# Fitting a minibinder to a bacterial four-helix bundle

The target, a four-helix bundle protein from bacteria: MLNYKELKVWQRSYQLCLLIYKITAKFPGEEKYSFTAQIRRTAVSIPSNIAEGHGCRTTADYIRSLYIACGSISELETQLMLSADLGYLDGAVLKDITGEINEIERMLKALIKSLEDKK

The starting design, a 65-residue minibinder: MSDPEREMAELIVRAASLIASGEDPEEARRTIRRLERAIEKAEENEGYDAQFHREILADLREQLQ

Here is the predicted structure of the unmutated complex.
């Protein structure tokens, strides 16, 4: 089962997914099955990999899943920056979301380091 | 996180994982049906807006097909 720290980063990443769905609902309709779908899949993969990693049999597999979540965070950040450059996303909204993404990334990296130090 | 929101969140994450792995598409379908029922239950509780949960449900269904 998730401990308090794991649960907190999981919950925040899940809430980020809901926020991404809200923001991308305003994107142009022609992106619905392309760019919007990509961003939404990337966002959902973050809490999915945290939960899946916790269920792993080995610490090495757990760490690997958390690194995959970190990769999805980086991809999401890039996609959001592009969204702002394309005019789909307001710069103030981008700044707020990037702050939350950076906090989630920091929490994930701290978790990974904690797991690596126990080896 | 409220109990109904936690149930929906857990079902969303489970369904996404099952679809990504491709290991058990029937369990993915069952999980998606459970998610739809959980959304309906949350909506029956006055004041809960599950608009974005329904959008996630639609996306998961498309990914599975």
């Amino acid at each position: 089962m998730l401990n308090y720290k794991e649960l907190k980063v999981w919950q925040r990443s899940y809430q980020l997914c809901l926020l991404i769905y809200k923001i991308t609902a305003k994107f142009p309709g022609e992106e619905k099955y392309s760019f919007t779908a990509q961003i939404r899949r990337t966002a959902v993969s973050i809490p999915s990999n945290i939960a899946e990693g916790h269920g792993c049999r080995t610490t090495a597999d757990y760490i690997r899943s958390l690194y995959i979540a970190c990769g999805s965070i980086s991809e999401l950040e890039t996609q959001l920056m592009l969204s702002a450059d394309l005019g789909y996303l307001d710069g103030a909204v981008l700044k707020d979301i990037t702050g939350e993404i950076n906090e989630i990334e920091r929490m994930l990296k701290a978790l990974i380091k904690s797991l690596e130090d126990k080896k | 996180m409220s109990d109904p929101e936690r149930e929906m969140a857990e079902l969303i994450v489970r369904a996404a994982s099952l679809i990504a792995s491709g290991e058990d598409p029937e369990e993915a379908r069952r999980t998606i049906r459970r998610l739809e029922r959980a959304i309906e239950k949350a909506e029956e509780n006055e004041g809960y807006d599950a608009q974005f949960h329904r959008e996630i449900l639609a996306d998961l269904r498309e990914q599975l097909q």

The site is mostly helical. One stretch of the target presents L7, W10, Q11, Y14, Q15, L18, Y21, K22 and A25, another presents R40, R41, V44, P47, S48, A51 and E52, and a loop adds Y33. The binder meets them with its N-terminus and helices 1 and 3.

All structures and outcomes here are computed, and none is measured. Each trial edits the binder and is compared with the template, the best design so far, which at first is the starting design.

## Helix 3 and the N-terminal end

Trial 1. What does E55L do in helix 3?

Prediction: It ranks lower. Binder E55 rests against target Y21 and forms a salt bridge with target R40, whereas the leucine variant cannot be placed reliably. Leucine offers no charge to the arginine, which may account for the loss.

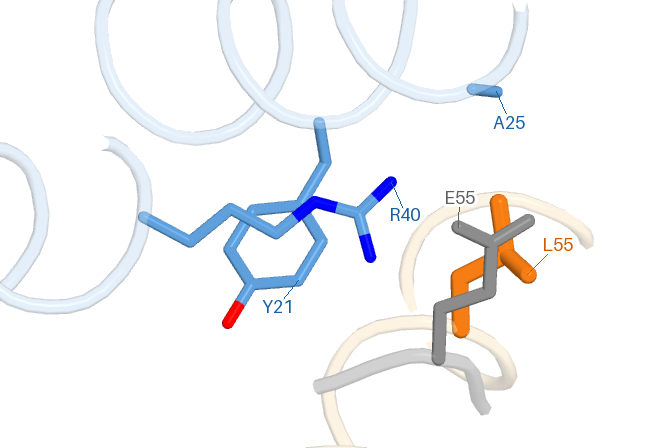
E55L near target Y21, A25 and R40, with the old side chain gray, the new one orange and target residues blue, as in all close-ups. Throughout, dashed lines are the polar contacts of just the one model drawn; only those that persist from model to model count as bonds in the text.

Trial 2. How does M1T fare at the N-terminus?

Prediction: The variant is predicted to bind far worse. Although it sits in a loop, binder M1 reaches target W10, Q11 and Y14. With threonine the binding arrangement becomes uncertain, perhaps because a short, polar side chain cannot cover the surface that methionine does.

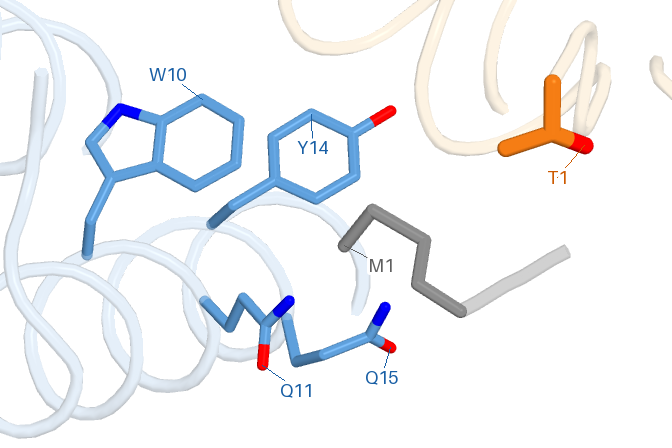
M1T overlaid on the template's pose, with target W10, Q11, Y14 and Q15.

Trial 3. What follows from E5G in helix 1?

Prediction: The edit is computed to be strongly unfavorable. Binder E5 hydrogen-bonds to target Q15, and no dependable complex emerges with glycine. Removing the side chain rules out that bond and may also loosen the helix.

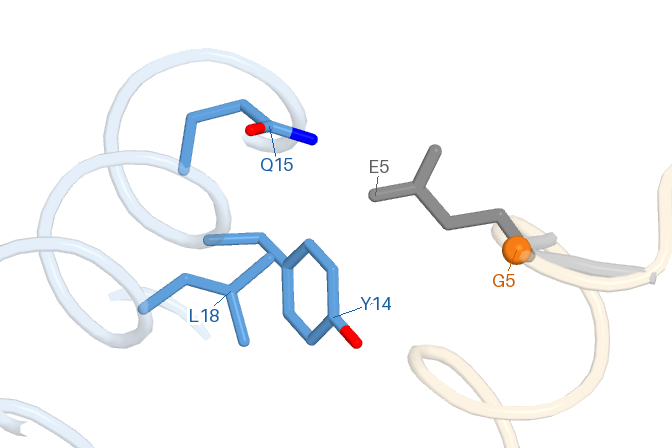
E5G superimposed on the template's pose, near target Y14, Q15 and L18.

Trial 4. What is the effect of F52L in helix 3?

Prediction: It is predicted to be neutral, so the template stays. Like phenylalanine, leucine lies against target Y21 and K22, and it adds target L18. Elsewhere, binder A16 gains contact with target V44, binder H53 loses target L18, and binder E55 loses both target Y21 and its salt bridge to R40. Gains and losses seem to cancel, suggesting that neither a ring here nor that salt bridge is essential.

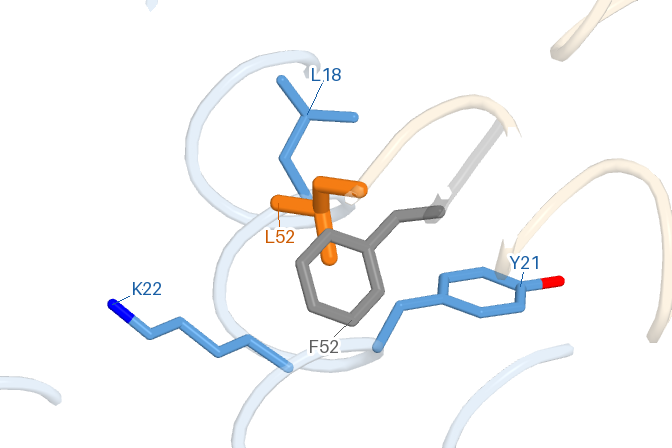
F52L beside target L18, Y21 and K22.

## The aromatic patch and the far end of helix 3

Trial 5. How does A9G compare in helix 1?

Prediction: This variant is predicted to bind worse. The methyl group of binder A9 nestles against target W10 and Y14, and without it the binder's position is in doubt. Glycine probably costs both a snug contact and some helix stability.

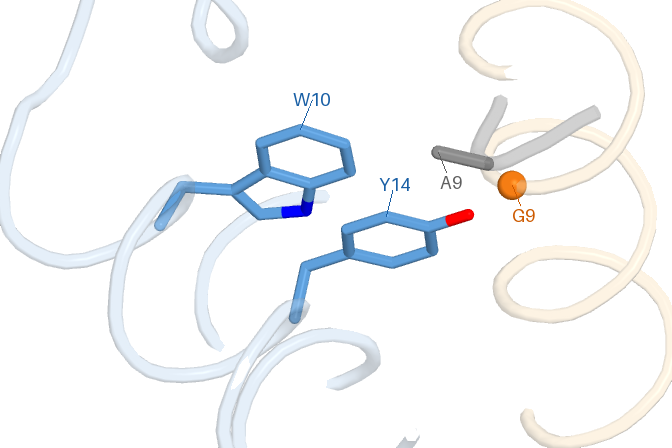
A9G next to target W10 and Y14.

Trial 6. What does Q63D bring to the end of helix 3?

Prediction: It ranks far lower. Binder Q63 leans on target R41, while the aspartate variant finds no convincing placement. A negative charge might seem to suit arginine, but aspartate is shorter and less favorable in helices, either of which could outweigh the attraction.

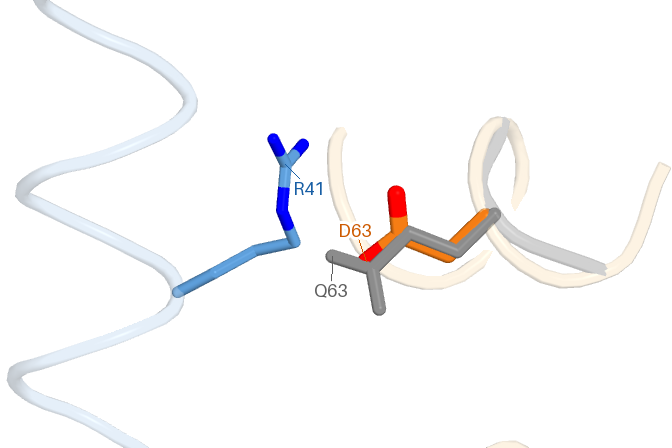
Q63D laid onto the template's pose, with target R41.

Trial 7. What happens with V13G in helix 1?

Prediction: The edit is predicted to be highly deleterious. Binder V13 touches target W10, P47 and S48, bridging the two helical stretches of the site. Glycine gives no trustworthy complex, plausibly because it leaves that junction unfilled.

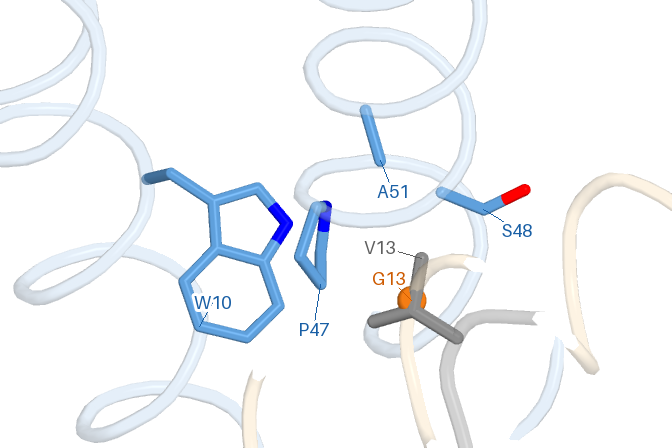
V13G among target W10, P47, S48 and A51.

## Binder positions 52 and 53

Trial 8. Where does H53Q in helix 3 leave the design?

Prediction: It is predicted to bind far better and becomes the template. Binder H53 hydrogen-bonds to target Y14 and touches target L18, while glutamine keeps only the bond. Its flexible amide may meet the tyrosine at a better angle than a rigid ring can, but the contacts alone do not explain so large a gain.

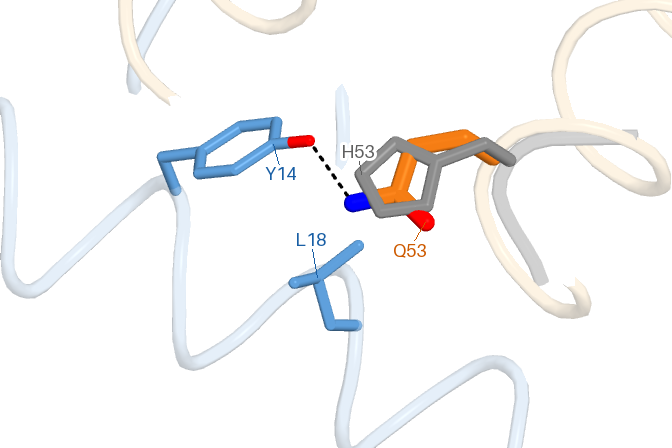
H53Q with target Y14 and L18.

Trial 9. What comes of F52W, one residue earlier?

Prediction: The edit is computed to be favorable, and the template now carries H53Q+F52W. Tryptophan keeps phenylalanine's contacts with target Y21 and K22 and extends to target A25. Binder Q53 also gains contact with target L18. The broader ring likely helps by covering more nonpolar surface.

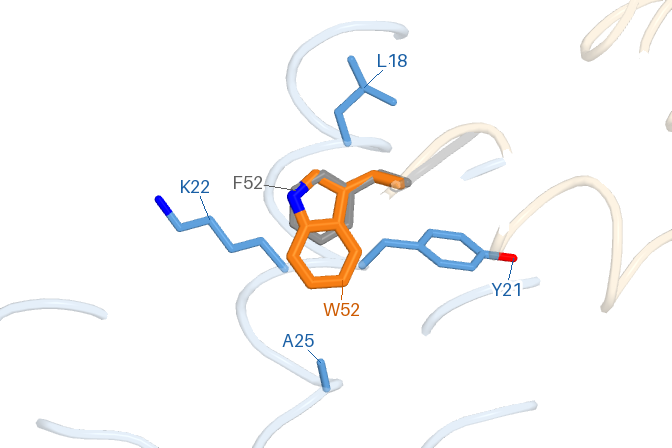
F52W alongside target L18, Y21, K22 and A25.

## Along helices 1 and 3

Trial 10. How does A16L play out in helix 1?

Prediction: The variant ranks much lower. Binder A16 only grazes target V44 and S48, and with leucine the complex is no longer modelled with confidence. What looks like room to fill may be too narrow for three more carbons.

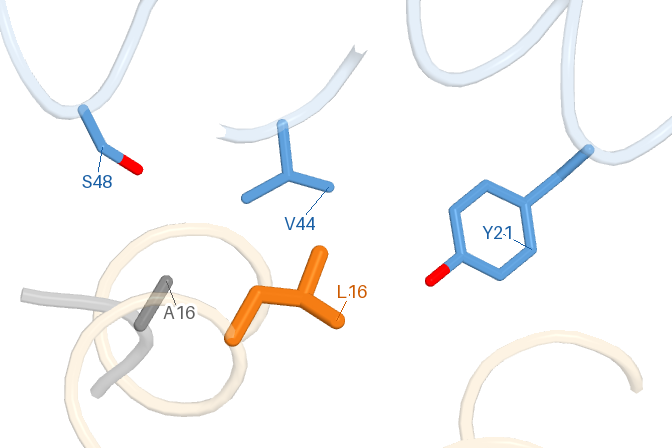
A16L near target Y21, V44 and S48.

Trial 11. What about A9V, also in helix 1?

Prediction: Much worse binding is predicted. Binder A9 fits against target W10 and Y14, but the valine variant has no well-defined position. Its branched side chain may crowd the rings. Since glycine also loses ground, alanine appears well matched to the space.

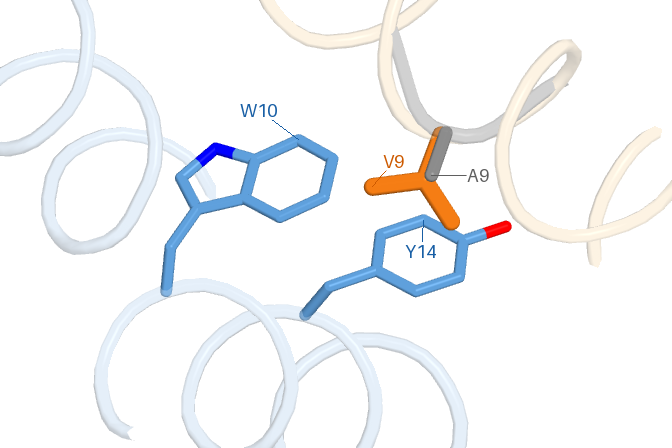
A9V overlaid on the template's pose, with target W10 and Y14.

Trial 12. What does E55P mean for helix 3?

Prediction: It is predicted to be severely deleterious. In this template binder E55 touches target Y21 with no salt bridge to R40, so losing that bridge cannot be the cause. The proline variant docks unreliably, probably because proline lacks the backbone NH that a helix needs for hydrogen bonding.

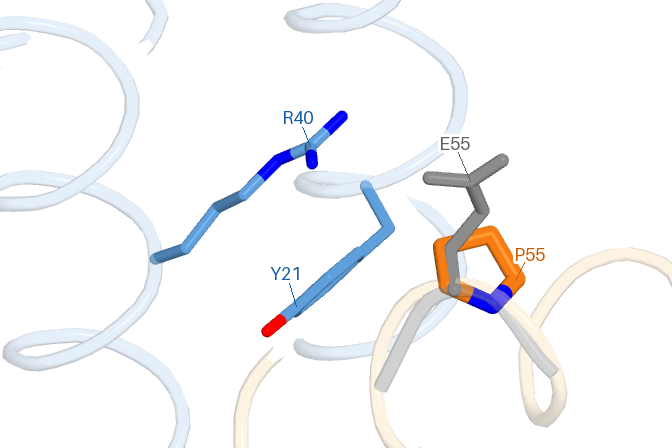
E55P superimposed on the template's pose, near target Y21 and R40.

Trial 13. How does the design respond to E5W in helix 1?

Prediction: The edit is computed to be very unfavorable. Binder E5 bonds to target Q15, and tryptophan leaves the arrangement unresolved. Both a very large replacement and a very small one fare badly, which points to glutamate's polar contact as the likely requirement.

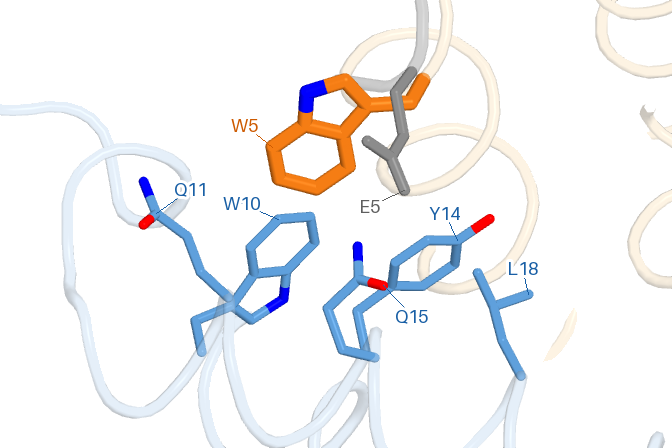
E5W amid target W10, Q11, Y14, Q15 and L18.

## Facing target Y14, L18 and Y21

Trial 14. What changes with Q53N in helix 3?

Prediction: The variant ranks lower. Asparagine retains the hydrogen bond to target Y14 but, being one carbon shorter, loses glutamine's contact with target L18. Reach and bond geometry may matter more than that contact itself, since glutamine outranks histidine even without it.

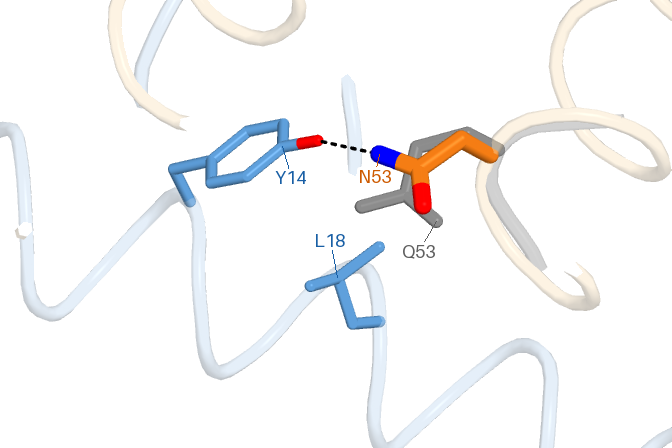
Q53N beside target Y14 and L18.

Trial 15. And Q53F at the same position?

Prediction: It is predicted to bind much worse. Binder Q53 bonds to target Y14 and touches L18, whereas phenylalanine yields no credible placement. Its ring cannot make that hydrogen bond, which histidine, glutamine and asparagine all form, and its bulk may add to the cost.

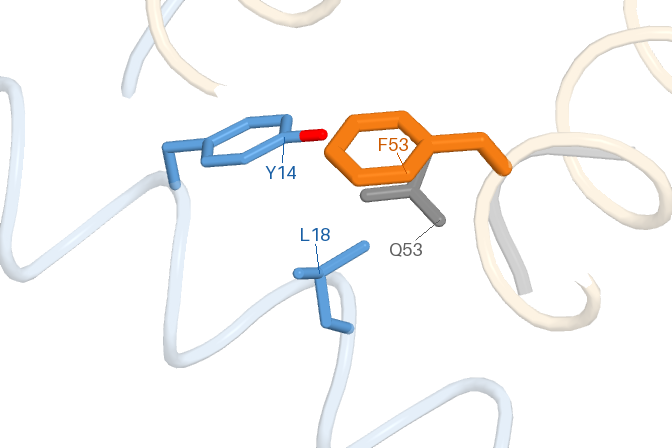
Q53F laid onto the template's pose, with target Y14 and L18.

Trial 16. What results from I56V in helix 3?

Prediction: The design ranks far lower. Binder I56 presses against target Y21, and valine leaves the binding mode uncertain. Only one carbon is removed, so the fit against the tyrosine may depend on isoleucine's full length.

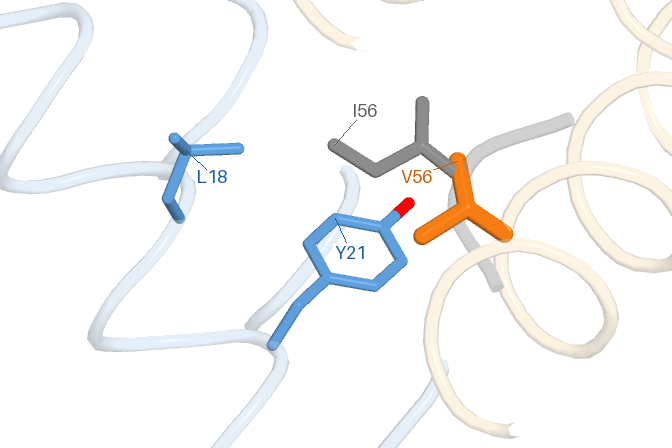
I56V near target L18 and Y21.

## What this target wants from a binder

The best design carries H53Q+F52W: MSDPEREMAELIVRAASLIASGEDPEEARRTIRRLERAIEKAEENEGYDAQWQREILADLREQLQ

It is predicted to bind far better than the starting design, and its interface is modelled with confidence.

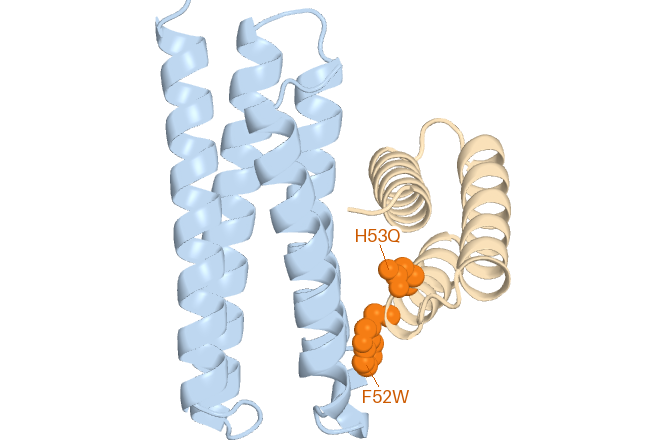
The whole final complex, with the target pale blue, the binder pale orange and side chains that differ from the start as orange spheres.

Around target W10 and Y14, the predictions favor nonpolar binder side chains of closely matched size: a long methionine at position 1, a small alanine at 9 and a valine at 13 that also reaches target P47 and S48. Near target Y21, they favor a broad tryptophan at binder position 52 and isoleucine at 56.

Among polar binder residues, they favor glutamate at 5 for target Q15, glutamine at 53 for target Y14, glutamate at 55 beside target Y21 and glutamine at 63 against target R41. In the final model binder D59 also hydrogen-bonds to target Y21 and forms a salt bridge with R40, though no trial tests it.

The predictions disfavor glycine in the contact face of helix 1, proline or leucine at binder position 55, extra bulk at 5, 9 and 16, shorter side chains at 1, 53, 56 and 63, and a residue at 53 that cannot hydrogen-bond.